# Side-chain replacements in a minibinder against DinB

The target was the damage-inducible protein DinB from Bacillales. Its binding site combined a helical surface rich in aromatic and aliphatic side chains, an adjoining loop, and a pair of strands with arginines in and beside their connecting turn.

Target sequence: MIRPLFTYNWQVRDEWLTWCDELTHEELVKKRHGGMQSFLHTLYHVVYCEHIWVSQLLGREIHVQPMEEVTSLDEVRSFADSTRLLTEEWFARQEEFQQAILDLRGRTFSHAKVMIHIATHEVHHIGQLSVWAREIGRVPVNCDLLPRDVGI

Starting sequence of the 64-residue minibinder: SRARNFSPEDEKLLDRLDRLAKAVAETGSKKLAKELAKLFRRLTKEGPAPVANEAIGIHQLYLG

A model of the two together, with the target as the first chain:
């Protein structure tokens, strides 16, 4: 069951976006050790990963803004909203994709493995935000899955 | 069978991108990372859309 992982990630992502609304712009973009070096770029990067891999699974042209051109949380939110439409299309066609394979220069992956990669990749990167939140004296988003309604 | 048929020139550039991305992932070399960024930008900005998509896939596969 892959959808609950995405429901979880989308909830946590939205909470981190809201959490970041209270940062100054300087705090949002400051280069820090690890991850994609800032709150802004790390949040962009997890949406980017979902976007490019789901687009590959659907056979869609990839249209993405370079990370260095992203300067606001609203850009990340807009990108997340459009990306979710692609991911929901994959879920709507999930039975069609049961045996489907992505081939990338002779390396092959099931669609299911790619979707799980997207989900776990985001968890990995989001974990770094908690470290930075504590370093600046703030309480991080609670990222525990068990208390959340994720449709299971 | 292959879903795409790239020109011989694009195949060479994509193979070079693959090797560079792997090498950066394995070594952390800043010099190779600069070369990778230059080639990646060339393929994604100047290449046909199918080549750009392939380059994006390669880059994300190795470098997360």
């Amino acid at each position: 069951m892959i959808r609950p992982l995405f429901t979880y990630n989308w909830q946590v992502r939205d909470e981190w976006l809201t959490w970041c609304d209270e940062l100054t712009h300087e705090e949002l973009v400051k280069k820090r050790h690890g991850g994609m070096q800032s709150f802004l770029h790390t949040l962009y990067h997890v949406v980017y990963c979902e976007h490019i891999w789901v687009s590959q699974l659907l056979g869609r042209e990839i249209h993405v803004q370079p990370m260095e051109e992203v300067t606001s949380l609203d850009e990340v939110r807009s990108f997340a909203d459009s990306t979710r439409l692609l991911t929901e299309e994959w879920f709507a066609r999930q039975e069609e994709f049961q045996q489907a394979i992505l081939d990338l220069r002779g390396r092959t992956f099931s669609h299911a493995k790619v979707m799980i990669h997207i989900a776990t990749h985001e968890v990995h990167h989001i974990g770094q935000l908690s470290v930075w939140a504590r370093e600046i004296g703030r309480v991080p988003v609670n990222c525990d899955l068990l208390p959340r309604d994720v449709g299971i | 069978s292959r879903a795409r048929n790239f020109s011989p020139e694009d195949e060479k550039l994509l193979d070079r991108l693959d090797r560079l991305a792997k090498a950066v992932a394995e070594t952390g070399s800043k010099k190779l990372a600069k070369e990778l960024a230059k080639l990646f930008r060339r393929l994604t900005k100047e290449g046909p859309a199918p080549v750009a998509n392939e380059a994006i896939g390669i880059h994300q596969l190795y470098l997360g």

All structures and binding effects described here were computed, and experiments would be needed to confirm them.

In the starting model, the binder's first helix presented E11, D15 and D18 to target R105 and R107. Its third helix lay across the site, reaching target I52 and W53 on the helical surface, I62 in the loop and L104 in a strand. Each candidate was made from the best design so far, termed the baseline, and compared with it.

## 1. Candidate L61K

The replacement L61K, in the binder's third helix, was predicted to weaken binding greatly. Leucine had rested against target L104 and R107, whereas the lysine variant could not be placed on the target with confidence. A positive charge was probably ill suited to a position between a hydrophobic side chain and an arginine. The starting design remained the baseline.

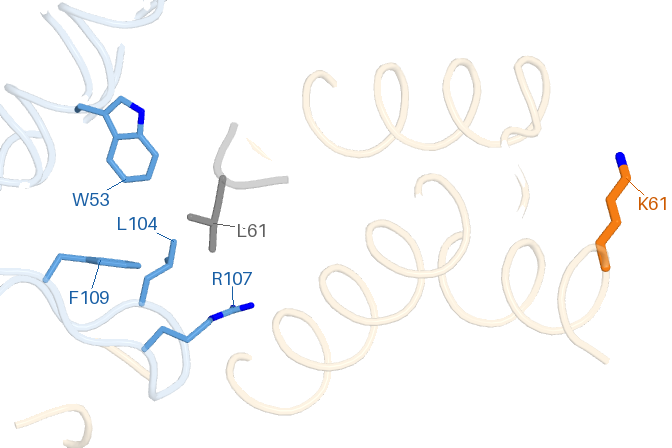
L61K laid onto the earlier pose, with the old side chain in gray, the new one in orange and target W53, L104, R107 and F109 in blue. Only one of the repeated predictions is pictured each time, with dashes for its possible hydrogen bonds; the discussion ignores those that don't recur across predictions.

## 2. Candidate R2M

Predicted binding was improved by R2M, in the binder's N-terminal loop. Arginine had made no lasting contact, while methionine lightly touched target G59 and E61. The pose also shifted, and binder R4 gained a hydrogen bond to the backbone of target D103. The benefit may therefore have come as much from repositioning as from the methionine's own contacts. R2M was carried forward.

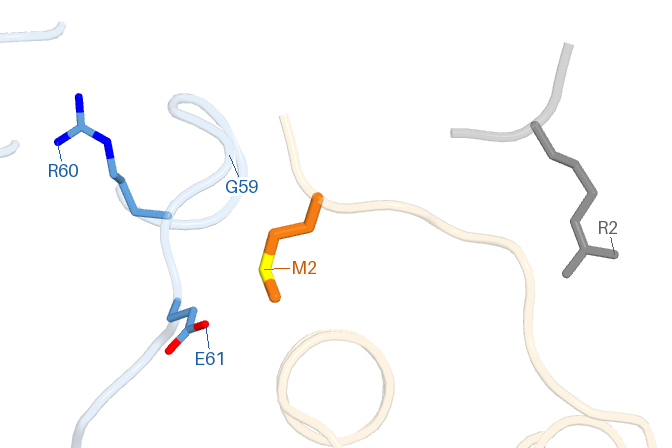
R2M beside target G59, R60 and E61, with the old binder laid onto the new pose.

## 3. Candidate L61Y

With L61Y in its third helix, the binder was predicted to bind more tightly. In the baseline, leucine lay against target L104, R107 and F109; tyrosine kept these partners and also reached target W53. A flat ring can pack against both aromatic neighbours and an arginine side chain, and it plausibly filled this patch more completely. This candidate became the baseline.

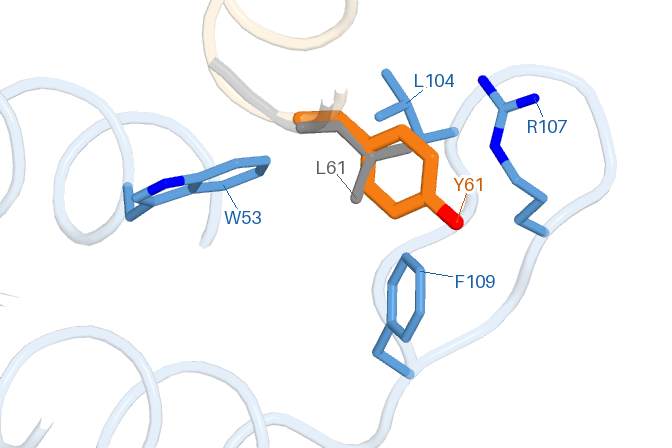
L61Y among target W53, L104, R107 and F109.

## 4. Candidate Y61W

At the same position, Y61W had a strongly negative predicted effect. Tryptophan still met target L104, R107 and F109 but lost W53. Leucine had also lacked that contact, so the size of the penalty may instead have reflected an awkward fit of the bulkier indole ring. Tyrosine was retained.

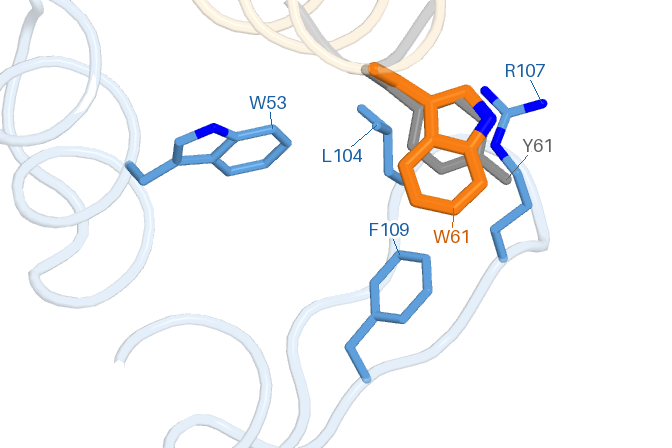
Y61W with target W53, L104, R107 and F109.

## 5. Candidate G57Y and G64L

Together, G57Y in the third helix and G64L at the C-terminus were predicted to impair binding. Binder G57 had only grazed target W53, Q56 and L104, whereas tyrosine pressed against target I52, Q56 and I62. Binder L64 added packing with target H45, Y48 and C49 and kept the glycine's backbone hydrogen bond to H121, but not the one to H45.

Elsewhere, binder N53 lost its hydrogen bonds to the backbone of target R60 and I62, and binder L14 parted from target R105. The added bulk seemed to have displaced useful interactions, although neither replacement could be blamed alone. Both were set aside.

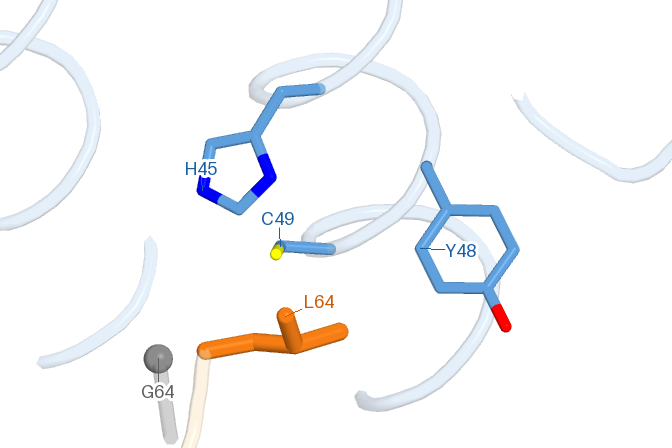
G64L beside target H45, Y48 and C49.

## 6. Candidate R4K and Y62W

The pairing of R4K in the N-terminal loop with Y62W in the third helix was predicted to strengthen binding. In the baseline, binder R4 only brushed target D103 and R105, while lysine formed a hydrogen bond to the D103 backbone. Binder Y62 had packed against and hydrogen-bonded to target R107, which tryptophan scarcely reached, and binder E54 lost a hydrogen bond to the backbone of target R105. These mixed changes did not readily explain the gain or show which replacement produced it. Both entered the baseline.

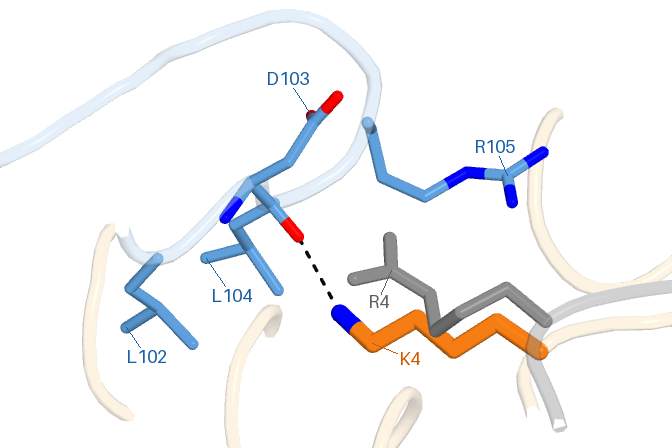
R4K near target L102, D103, L104 and R105.

## 7. Candidate N53S

Predicted binding was sharply reduced by N53S, in the third helix. Asparagine had hydrogen-bonded to the backbone of target R60 and I62 and packed against I62, while its own backbone bonded to target Q56. No reliable pose emerged with serine. Its shorter side chain probably could not bridge the target loop as an amide can, with separate donor and acceptor groups. The baseline kept N53.

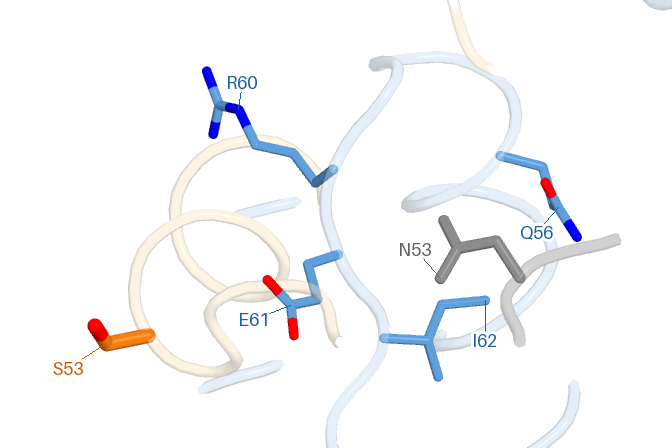
N53S laid onto the earlier pose, with target Q56, R60, E61 and I62.

## 8. Candidate Y61F

Removing the third-helix tyrosine's hydroxyl through Y61F left predicted binding essentially unchanged. Phenylalanine contacted target W53, L104, R107 and F109 just as tyrosine had, suggesting that the ring supplied most of what this position contributed. Tyrosine stayed in the baseline.

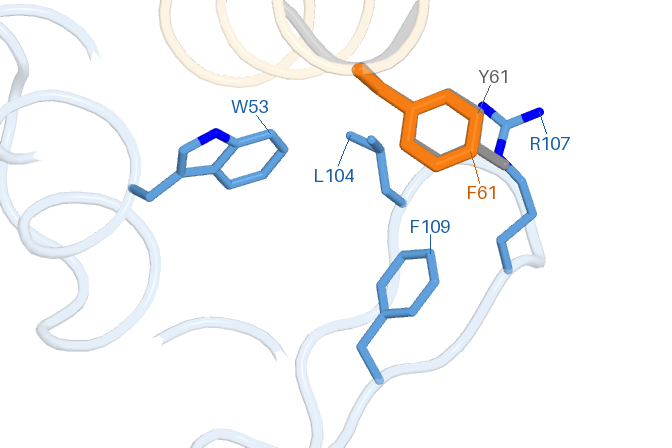
Y61F among target W53, L104, R107 and F109.

## 9. Candidate D15F and E54Q

A candidate carrying D15F in the first helix and E54Q in the third was predicted to bind much more weakly. Both acids had formed salt bridges with target R105. Phenylalanine hardly touched that arginine, while glutamine turned to backbone hydrogen bonds with target D103 and R105 and packing with L104. Binder I58 also gained contact with target L104, and binder Y61 lost target W53. The new neutral contacts apparently could not make up for the lost charge pairing, though the two replacements were not separated. Neither was kept.

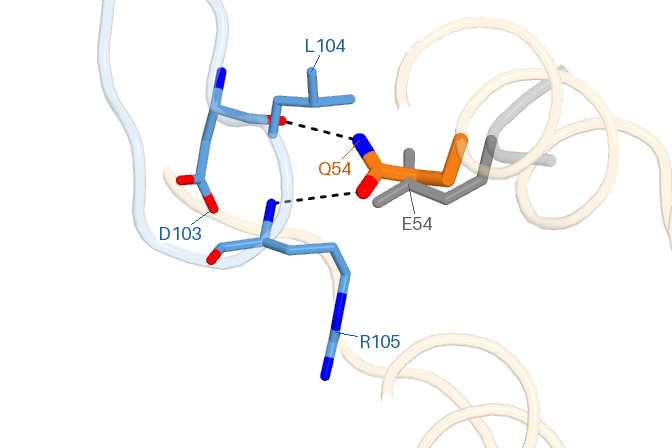
E54Q beside target D103, L104 and R105.

## 10. Candidate K4H and W62G

The predicted effect of K4H in the N-terminal loop with W62G in the third helix was strongly negative. The binder adopted a different pose, in which histidine lacked the lysine's hydrogen bond to target D103 and merely skimmed target R107. Glycine lost the tryptophan's light contact with R107. Either the missing hydrogen bond or a helix loosened by glycine could have contributed, and the baseline stood.

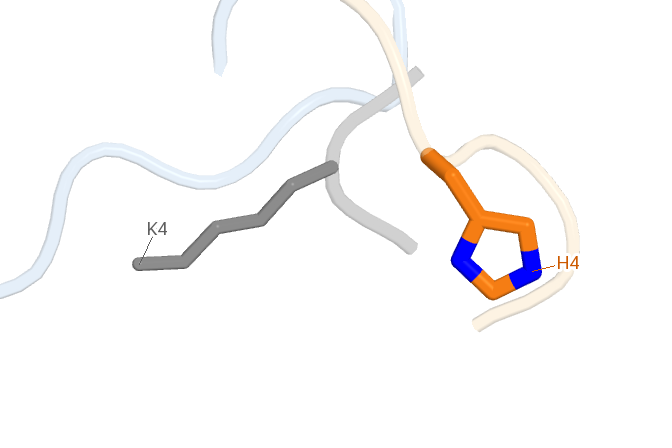
K4H, with the old binder laid onto the new pose.

## 11. Candidate D18E

Lengthening a first-helix acid through D18E made no appreciable difference to predicted binding. Glutamate preserved both the salt bridge with target R107 and the packing against R105, so the position appeared to accept either length of acid. Binder E54 exchanged its salt bridge with target R105 for a hydrogen bond to that residue's backbone, and binder Y61 lost target W53, with no evident net cost. D18E was not adopted.

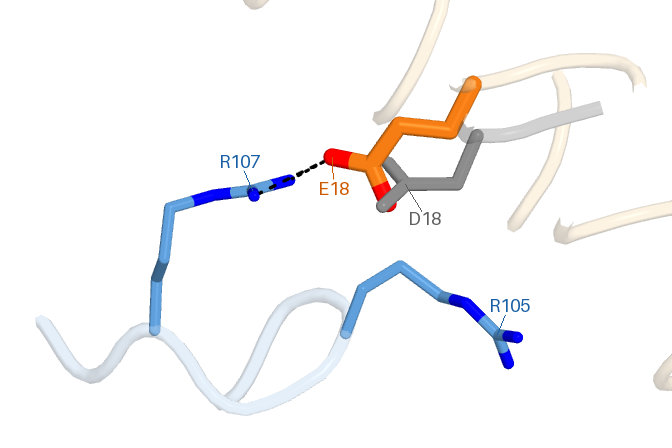
D18E with target R105 and R107.

## 12. Candidate E9K and G57A

Predicted binding was about the same after E9K in the first helix and G57A in the third. Binder position 9 had no persistent target contact with either charge. Alanine settled against target W53, Q56 and L104, which glycine had only grazed. The backbone of binder E11 gained a hydrogen bond to target R105, while binder L14 lost its packing there. Gains and losses may have cancelled, and neither replacement was carried forward.

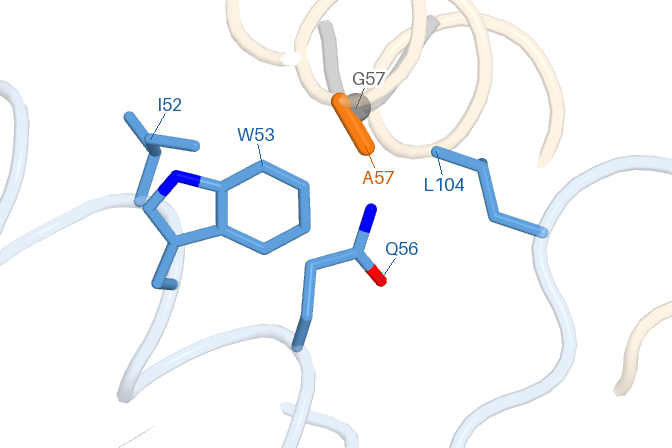
G57A near target I52, W53, Q56 and L104.

## 13. Candidate E11R and E54P

Combining E11R in the first helix with E54P in the third was predicted to impair binding severely. Both glutamates had formed salt bridges with target R105, and the variant had no dependable bound pose. Arginine would be expected to repel R105, while proline both removes a charge and tends to break a helix. Their separate effects were unresolved, and both were discarded.

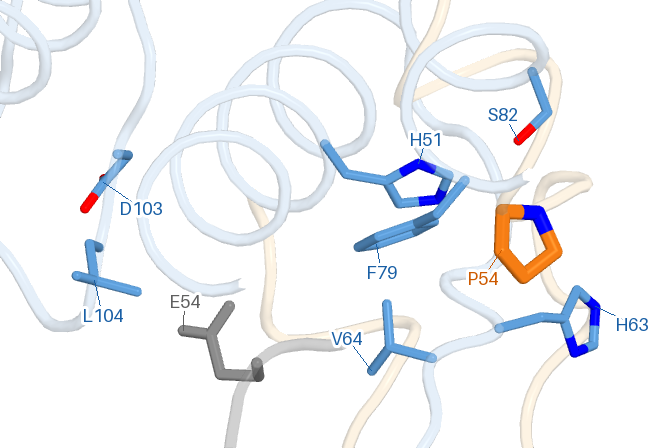
E54P laid onto the earlier pose, with target residues including H63, V64, D103 and L104.

## 14. Candidate L17F

The first-helix replacement L17F had a roughly neutral predicted effect. Neither side chain steadily engaged the target, which probably explained the tolerance. Binder Y61 again lost target W53 without a clear penalty, suggesting that this particular contact was dispensable. The baseline retained leucine.

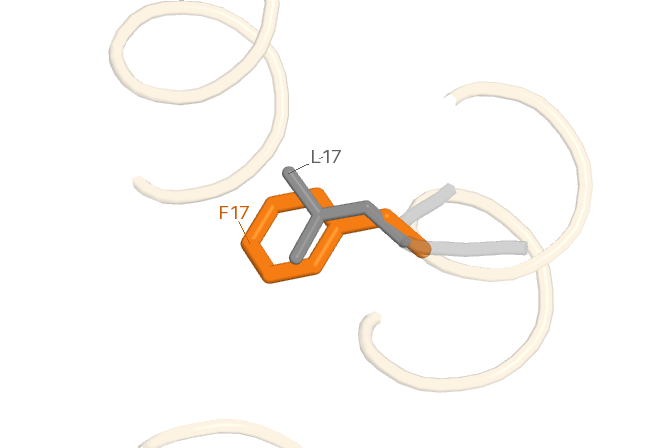
The L17F replacement in the binder.

## 15. Candidate I58F

In the third helix, I58F was predicted to weaken binding substantially. Isoleucine had lain against target R105, but phenylalanine found no stable partner and the pose shifted. Binder M2 lost target G59, binder L14 lost target R105, and the backbone of binder N53 lost its hydrogen bond to target Q56. Such scattered losses suggested that the ring could not fit without moving the binder. It was not kept.

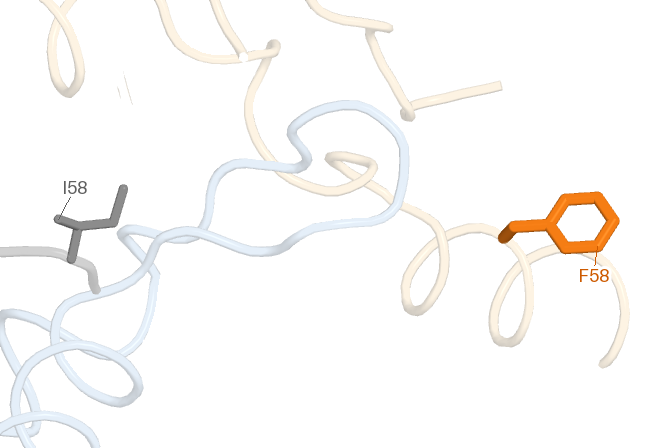
I58F, with the old binder laid onto the new pose.

## 16. Candidate I58Y

Predicted binding was also greatly reduced by I58Y. In place of the isoleucine's packing against target R105, the model offered no confident arrangement of the complex. Taken with the phenylalanine result, this implied that the position had little room for an aromatic ring, with or without a hydroxyl. Isoleucine remained.

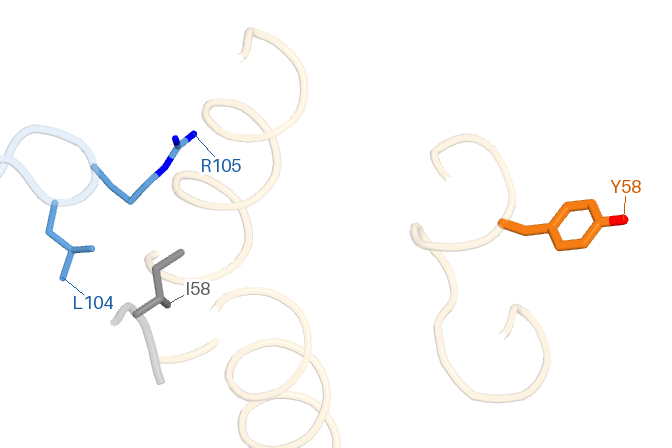
I58Y laid onto the earlier pose, beside target L104 and R105.

## 17. Candidate G57V

The third-helix replacement G57V left predicted binding effectively unchanged. Valine made fuller contact than glycine with target W53, Q56 and L104, while binder I56 and Q60 gained target V64 and C49, respectively. In exchange, binder M2, L14 and A49 lost their respective contacts with target G59, R105 and E61. Packing seemed to have been redistributed with no net benefit, and glycine was retained.

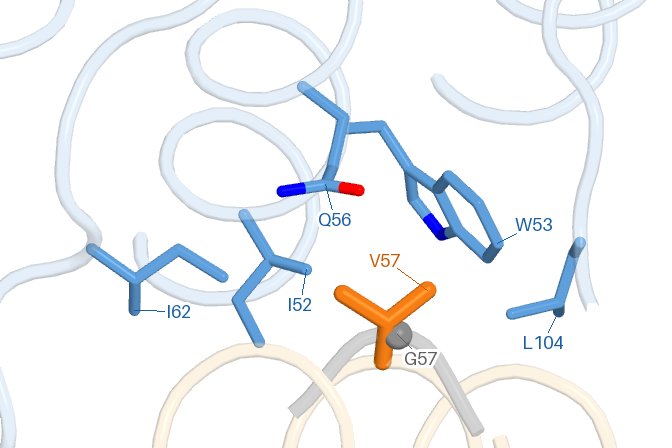
G57V among target I52, W53, Q56, I62 and L104.

## The final design and the preferences of the site

The best design carried R2M, R4K, L61Y and Y62W. It was predicted to bind far more tightly than the start, and its interface was modelled with confidence.

Final sequence: SMAKNFSPEDEKLLDRLDRLAKAVAETGSKKLAKELAKLFRRLTKEGPAPVANEAIGIHQYWLG

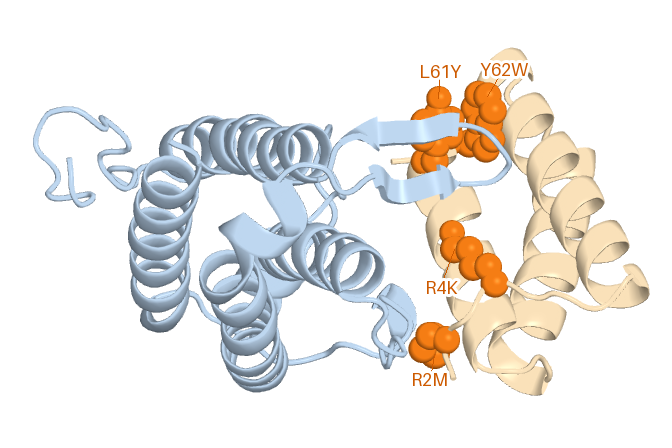
The final complex, with the target in pale blue, the binder in pale orange and side chains differing from the start as orange spheres.

The predictions favored a binder that surrounded the target's arginines with acids: E11, D15 and E54 for target R105, and aspartate or glutamate at position 18 for target R107. Binder L14 and I58 added aliphatic packing against R105. Binder position 61 was best served by tyrosine or phenylalanine, lying against target L104, R107 and F109, and position 53 by an asparagine bonded to the backbone of the target loop.

Binder I56 and Q60 covered the helical surface around target I52, and the backbone of binder G64 bonded to target H45 and H121. Methionine was preferred to arginine at binder position 2, while K4 and W62 were supported only as a pair. Position 57 accepted glycine, alanine or valine.

The predictions argued against lysine or tryptophan at binder position 61, aromatic rings at 58 and serine at 53. They also disfavored the paired replacements that removed acids around target R105, added bulk at both 57 and 64, or combined H4 with G62. Additional contacts alone did not ensure tighter predicted binding, particularly when they came at the expense of existing salt bridges and backbone hydrogen bonds.